Substitutions in a minibinder against a GreA/GreB C-terminal domain protein

The target is a transcription elongation factor GreA/GreB C-terminal domain-containing protein from Gammaproteobacteria.

Target sequence: MRHPFFFRGRPIDYACVISRVENLAAGCGLTRAAINCTIRYLDLSSGKRQVITLTQPTEANPSAGLVSILSPLGAALLSSAEQEVVGVRILGMERKLRVLDVHR

Starting binder sequence: SEEDEDDEEYDKKFNGLNPEPLKQAYIIATYLYAHMKANFDNYSPEERKRLRKQIRRIKRLIKRLRELLKALQ

The predicted pose of the binder on its target:
């Protein structure tokens, strides 16, 4: 391949994210991840544990663990609850994350 | 009536809840809507078709969340 093509402006899966917002609004059962929630999760492919805090887009600072709700990772974790497994696409690779806990 | 049952289940989905999750959803929905509109011209014509449907959906959601939050005030 001499000229790799780039996916410019890869669309966020808006249908999925809107469904997550609807589930958050419903507020069923366990605490669900929203703005200013801290989430611990296990990346099932790497076995690596991570801690992030969901933020408004203007407050994001990934090096400090502050992840925008509009980023691929943030959108995937939105509305998640303890023990849920969520999928996220990063750099063209599907990753599965198990939510370990959600804390406000 | 049965038509009212569909509307009532949707209303129950949102109306039986603490206002804090509704406020969070409202804030996030407005950010998402702004993001969709800001990026609309960067998508292909095919992607724009799908995006228009989602823009209508999120606008309706924002309206419903606003109405529910008013009702809880």
């Amino acid at each position: 391949m001499r000229h790799p093509f780039f996916f410019r402006g890869r669309p966020i899966d808006y249908a999925c994210v809107i469904s997550r917002v609807e589930n958050l609004a419903a507020g069923c059962g366990l605490t669900r991840a929203a703005i200013n929630c801290t989430i611990r999760y296990l990346d099932l492919s790497s076995g690596k544990r991570q801690v992030i805090t969901l933020t408004q887009p203007t407050e994001a600072n990934p090096s400090a663990g502050l992840v925008s709700i509009l980023s691929p990772l943030g959108a995937a974790l939105l509305s998640s609850a303890e023990q849920e497994v969520v999928g996220v696409r990063i750099l063209g690779m599907e990753r599965k994350l198990r939510v370990l806990d959600v804390h406000r | 009536s049965e038509e009212d049952e569909d509307d009532e289940e949707y209303d129950k989905k949102f109306n039986g809840l603490n206002p804090e999750p509704l406020k969070q959803a409202y804030i996030i929905a407005t950010y998402l809507y702004a993001h969709m509109k800001a990026n609309f011209d960067n998508y292909s014509p095919e992607e724009r078709k799908r995006l228009r449907k989602q823009i209508r959906r999120i606008k309706r959601l924002i309206k419903r969340l606003r109405e529910l939050l008013k009702a809880l005030q």

Every structure and binding outcome here comes from computation, not from experiment.

1. If the binder takes on E20W/A29V, its engagement with the target will likely be impaired relative to the starting design, our initial reference. Both positions lie in binder helix 2. Glu20 has no stable partner, whereas Trp20 reaches target Ala34, Cys37 and Arg104, and Val29 rests on target Val21, which Ala29 only grazes. In helix 3, however, binder Gln54 loses target Ile18 and binder Leu61 loses target Val21. Added bulk may gain contact in one place while unseating another helix.

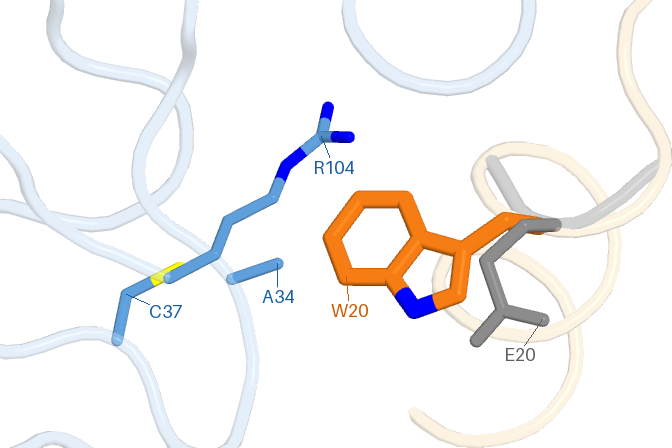
E20W beside target Ala34, Cys37 and Arg104, with the old side chain in gray, the new one in orange and target residues in blue. Only one of the repeated predictions is pictured each time, with dashes for its possible hydrogen bonds; the text counts only contacts that most of the models share.

2. With L22Y/I58V, binding drops sharply, per the model. Tyr22 in helix 2 meets target Ala25 just as leucine does, and Val58 in helix 3 keeps isoleucine's contact with target Ile18. The contacts do not explain so large a loss. A bulkier ring or a shortened aliphatic side chain could fit less snugly, but this pair cannot tell us which matters.

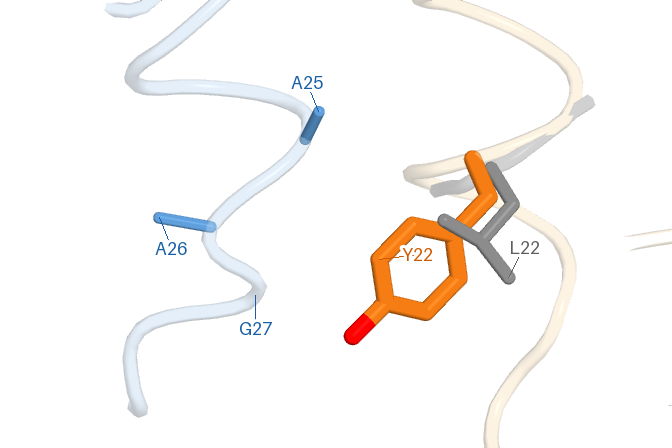
L22Y with target Ala25, Ala26 and Gly27.

3. The predicted effect of F14L/E47I on binding is detrimental. Phe14, in the loop before helix 2, lies against target Glu22 and Ala25, and Glu47 in helix 3 touches target Pro11. Neither replacement holds a lasting contact, and binder Gln54 slips off target Ile18. Leucine plausibly lacks the reach and broad face of the phenylalanine ring, though either substitution could contribute.

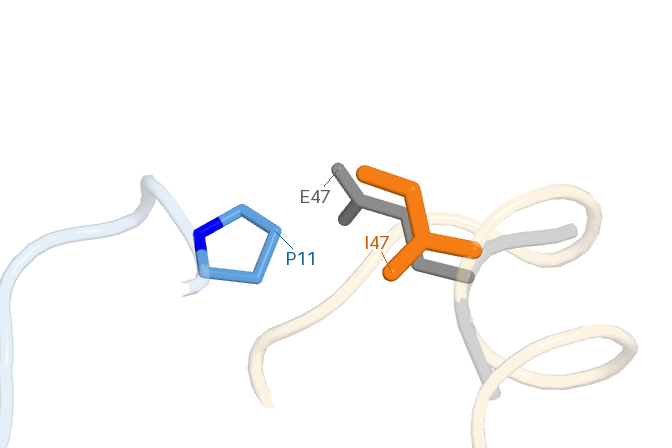
E47I with target Pro11.

4. Applied to the reference, M36Y/L51M is predicted to disfavor binding. Position 36 in helix 2 and position 51 in helix 3 both press against target Tyr14, before and after substitution. Nearby, binder His35 stops packing against that tyrosine, and binder Arg57 loses its hydrogen bond to the backbone of target Ala15. Reshaping the side chains around the target ring seems to disturb their neighbors.

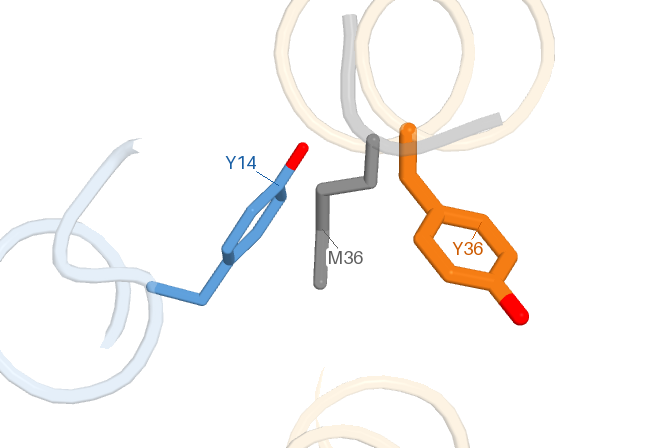
M36Y with target Tyr14.

5. If the binder takes on Q24D/Y43A, its engagement will likely be enhanced. In helix 2, Gln24 touches target Ala34 and hydrogen-bonds to the backbone of target Ile35. Asp24 keeps the former contact and trades the latter for a salt bridge with target Arg104. Ala43, in the following loop, gives up tyrosine's packing against target Pro11 and its hydrogen bond to target Tyr14, but binder Asn39 now bonds to Tyr14 instead. Charge pairing is an attractive explanation, although neither substitution is tested alone. This mutant becomes the reference.

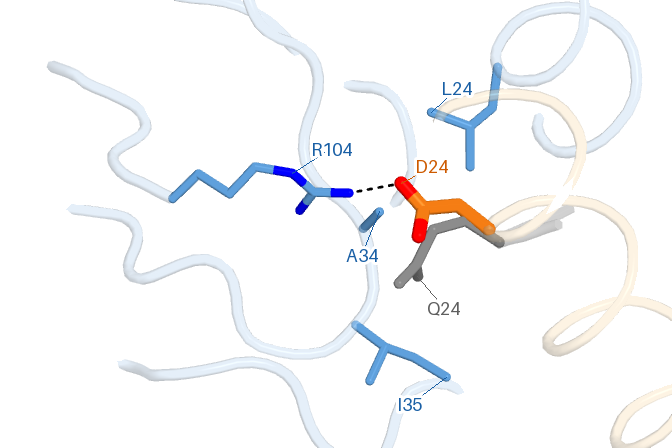
Q24D with target Leu24, Ala34, Ile35 and Arg104.

6. With L32K/H35Y, modelled binding falls steeply. In the reference, these helix 2 residues sit at the heart of the interface: Leu32 nestles against target Tyr14, Val17 and Ile18, while His35 hydrogen-bonds to target Tyr14 and packs against it and Leu70. The mutant cannot be placed reliably, so its contacts are unknown. Burying lysine's charge among hydrophobic groups should be costly, and tyrosine may be too large for histidine's place.

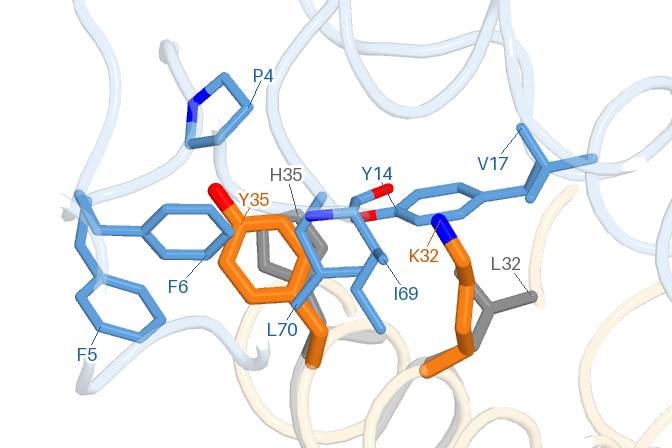
H35Y and L32K, with the mutant laid onto the earlier design's pose, among target Pro4, Phe5, Phe6, Tyr14, Val17, Ile69 and Leu70.

7. The computed effect of P21V/R57H is strongly detrimental. Early in helix 2, Pro21 rests on target Gly27, whereas Val21 meets target Leu24 and Ala25. In helix 3, Arg57 packs against target Ile18, hydrogen-bonds to Ser19 and the Ala15 backbone, and forms a salt bridge with Glu22. His57 retains only the Ile18 packing and a hydrogen bond to Glu22, and binder Gln54 and Ile58 also lose packing. Histidine, shorter and mostly uncharged, probably cannot span this polar network, but losing the proline may matter too.

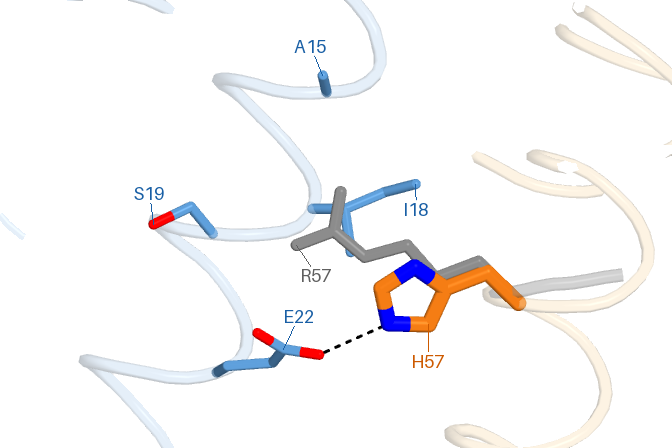
R57H with target Ala15, Ile18, Ser19 and Glu22.

8. Applied to the reference, L32M/M36E heavily disfavors predicted binding. Leu32 and Met36, one turn apart in helix 2, both cover target Tyr14, with Leu32 also reaching target Val17 and Ile18. No dependable binding arrangement emerges for the mutant. Methionine preserves hydrophobicity at 32, so a charged glutamate beside this nonpolar patch is the more obvious suspect, though the two effects are not separated.

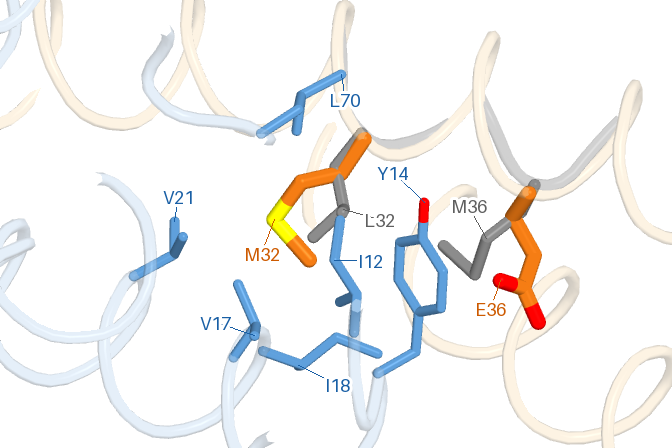
L32M and M36E with target Ile12, Tyr14, Val17, Ile18, Val21 and Leu70.

9. If the binder takes on K13Q/E47D, its engagement will likely be enhanced. Lys13 in helix 1 has no stable partner, and Gln13 merely brushes target Glu22 and Ala26. Position 47 makes no lasting contact as either acid in this background. The gains appear elsewhere: binder Asn15 forms a backbone-to-backbone hydrogen bond with target Ala25, binder Phe14 packs against target Glu22, and binder Asp24 against target Leu24. The benefit therefore looks indirect, perhaps a better-seated loop after helix 1. This mutant becomes the reference, retaining Q24D/Y43A.

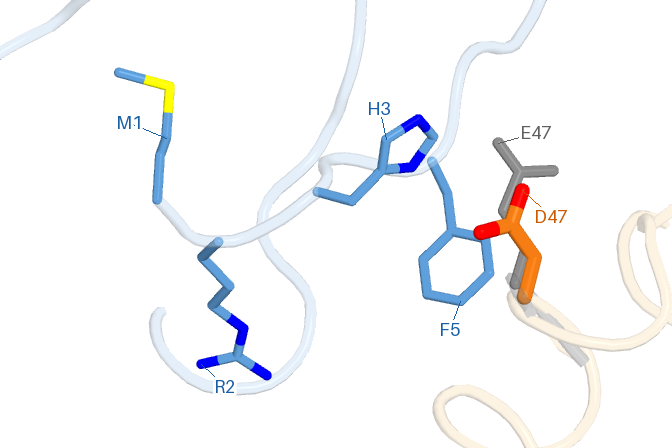
E47D with target Met1, Arg2, His3 and Phe5.

10. With L17S/P21S, binding drops, per the model. Leu17, in the loop before helix 2, has no steady partner in this reference, while Ser17 hydrogen-bonds to the backbone of target Ala25. Binder Asn15, however, loses its own bond to that residue. Ser21 only skims target Leu24, Ala25 and Gly27, where proline sits firmly on Gly27. Despite some new contacts elsewhere, the added hydrogen bond appears to be an exchange rather than a net gain.

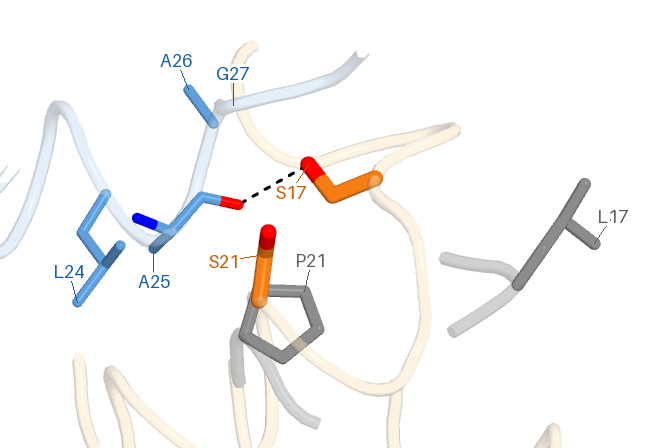
P21S and L17S with target Leu24, Ala25, Ala26 and Gly27.

11. The predicted effect of L32V/N39A is roughly neutral. Val32 keeps target Val17 but no longer reaches Tyr14 or Ile18. Farther along helix 2, Ala39 exchanges asparagine's hydrogen bond to target Tyr14 for packing against target Phe5. Binder Tyr31 loses some contacts, while binder Tyr10, Phe14 and Ala25 gain others, which may compensate. Position 32 can thus tolerate a smaller branched hydrophobe, at least in this pairing. The reference stays.

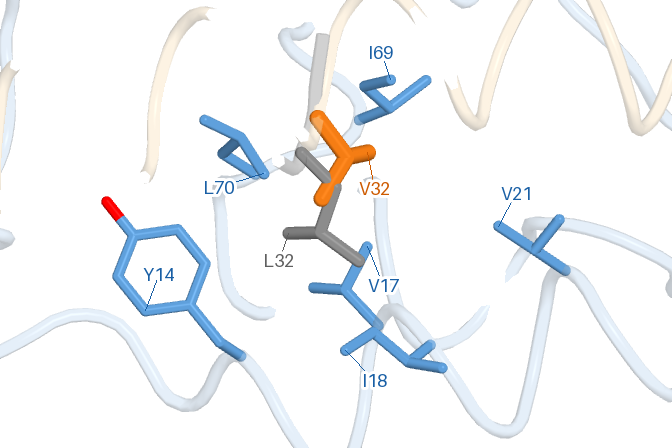
L32V with target Tyr14, Val17, Ile18, Val21, Ile69 and Leu70.

12. Applied to the reference, P21S/N39A strongly disfavors modelled binding. Ser21 again loosens the contact with target Gly27, and Ala39 scarcely reaches target Tyr14, losing the hydrogen bond. The backbone bond between binder Asn15 and target Ala25 disappears, as does the packing of binder Ile28 against target Ile69. Since N39A is tolerated in mutant 11, suspicion falls on P21S, although the combination may matter. Proline's rigid ring may help position the start of helix 2 and the preceding loop.

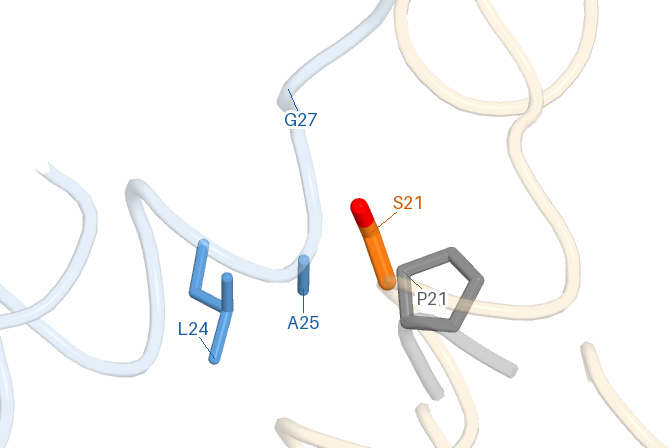
P21S with target Leu24, Ala25 and Gly27.

13. If the binder takes on P21S/Y31I, its engagement will likely be impaired. Tyr31 in helix 2 spreads over target Ile35, Gln56, Pro57 and Ile69 and hydrogen-bonds to Gln56. Ile31, with neither ring nor hydroxyl, keeps only the Gln56 packing. Ser21 leaves target Gly27 and just grazes Leu24, and binder Phe14 and Asn15 lose their hold on target Ala25. Because the other P21S mutants also decline, the cost of Y31I itself remains uncertain.

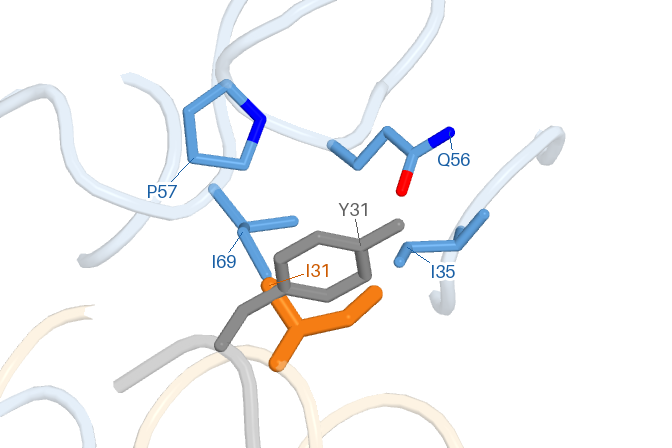
Y31I with target Ile35, Gln56, Pro57 and Ile69.

14. With H35T/N39A, computed binding drops. Both original side chains hydrogen-bond to target Tyr14, and His35 also packs against that ring and target Phe7 and Leu70. Thr35 makes only glancing contact with Tyr14 and Leu70, and Ala39 with Tyr14. With no changes elsewhere, the likely cause is local: the shorter side chains leave this site underfilled and the tyrosine without those polar partners.

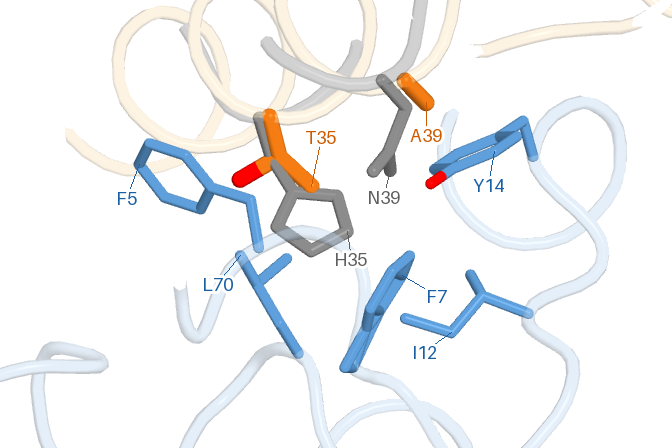
H35T and N39A with target Phe5, Phe7, Ile12, Tyr14 and Leu70.

15. The predicted effect of L17S/T30K is about neutral. Neither loop position 17 nor helix 2 position 30 engages the target consistently, before or after substitution, and the only loss is between binder His35 and target Phe7. The Ser17 hydrogen bond of mutant 10 does not recur. Tolerance of L17S here further implicates P21S in that earlier decline. The reference is unchanged.

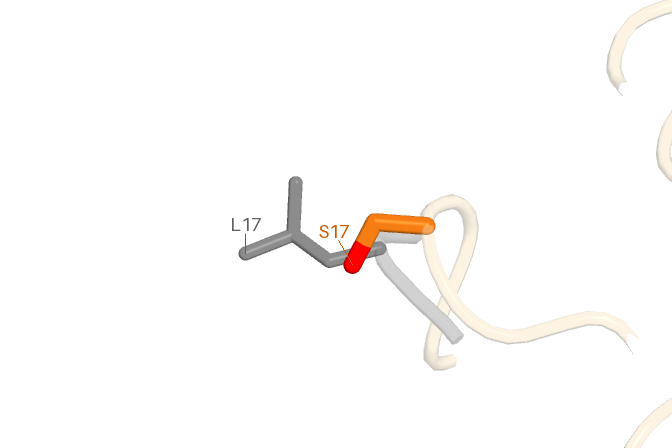
L17S, with no target residue close enough to be drawn.

16. Applied to the reference, P21S/H35T is predicted to disfavor binding severely. Ser21 only brushes the target around Gly27. Thr35 still packs against target Tyr14 but gives up histidine's hydrogen bond and its contacts with target Phe7 and Leu70. Binder Phe14, Asn15 and Tyr31 also lose contacts, while helix 3 picks up target Ile12 and Asp13. Loosening helix 2 at two separate points may let the binder shift, and the new contacts apparently do not compensate.

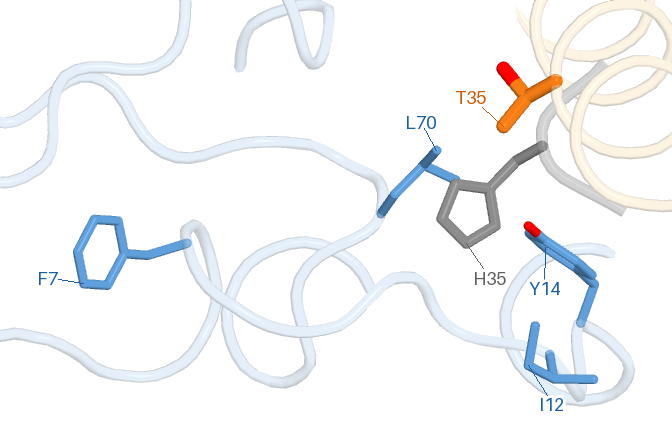
H35T with target Phe7, Ile12, Tyr14 and Leu70.

The best design overall is mutant 9, which carries K13Q/Q24D/Y43A/E47D. It is predicted to bind better than the starting design, with a confidently modelled interface.

Final binder sequence: SEEDEDDEEYDKQFNGLNPEPLKDAYIIATYLYAHMKANFDNASPEDRKRLRKQIRRIKRLIKRLRELLKALQ

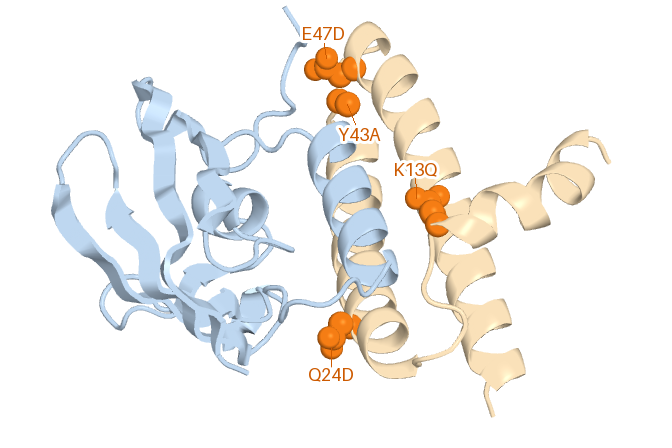
The whole final complex, with the target in pale blue, the binder in pale orange and side chains that differ from the start as orange spheres.

For this target, the predictions favor a largely nonpolar helix 2 face with well-placed polar partners around it. Binder Ile28 and the aromatic Tyr31 cover target Ile35 and Ile69. Position 32 suits a branched hydrophobe, leucine or possibly valine, and Met36, Leu51 and Ile58 add nonpolar cover over target Tyr14 and Ile18. His35 both packs against and hydrogen-bonds to target Tyr14, whereas the bond from Asn39 appears more dispensable.

At the edges, the models favor an acid at binder position 24 facing target Arg104, and a long, positively charged Arg57 reaching target Ala15, Ser19 and Glu22. They also favor keeping binder Phe14, Pro21 and Leu22, along with the Asn15 backbone bond, against the target stretch from Glu22 to Gly27. Binder positions 17 and 30 look permissive.

Because the substitutions come in pairs, individual preferences remain inferences. The predictions argue against charges at binder positions 32 and 36, replacing Pro21 or His35, shortening Arg57, and adding bulk that gains contacts at the expense of existing ones.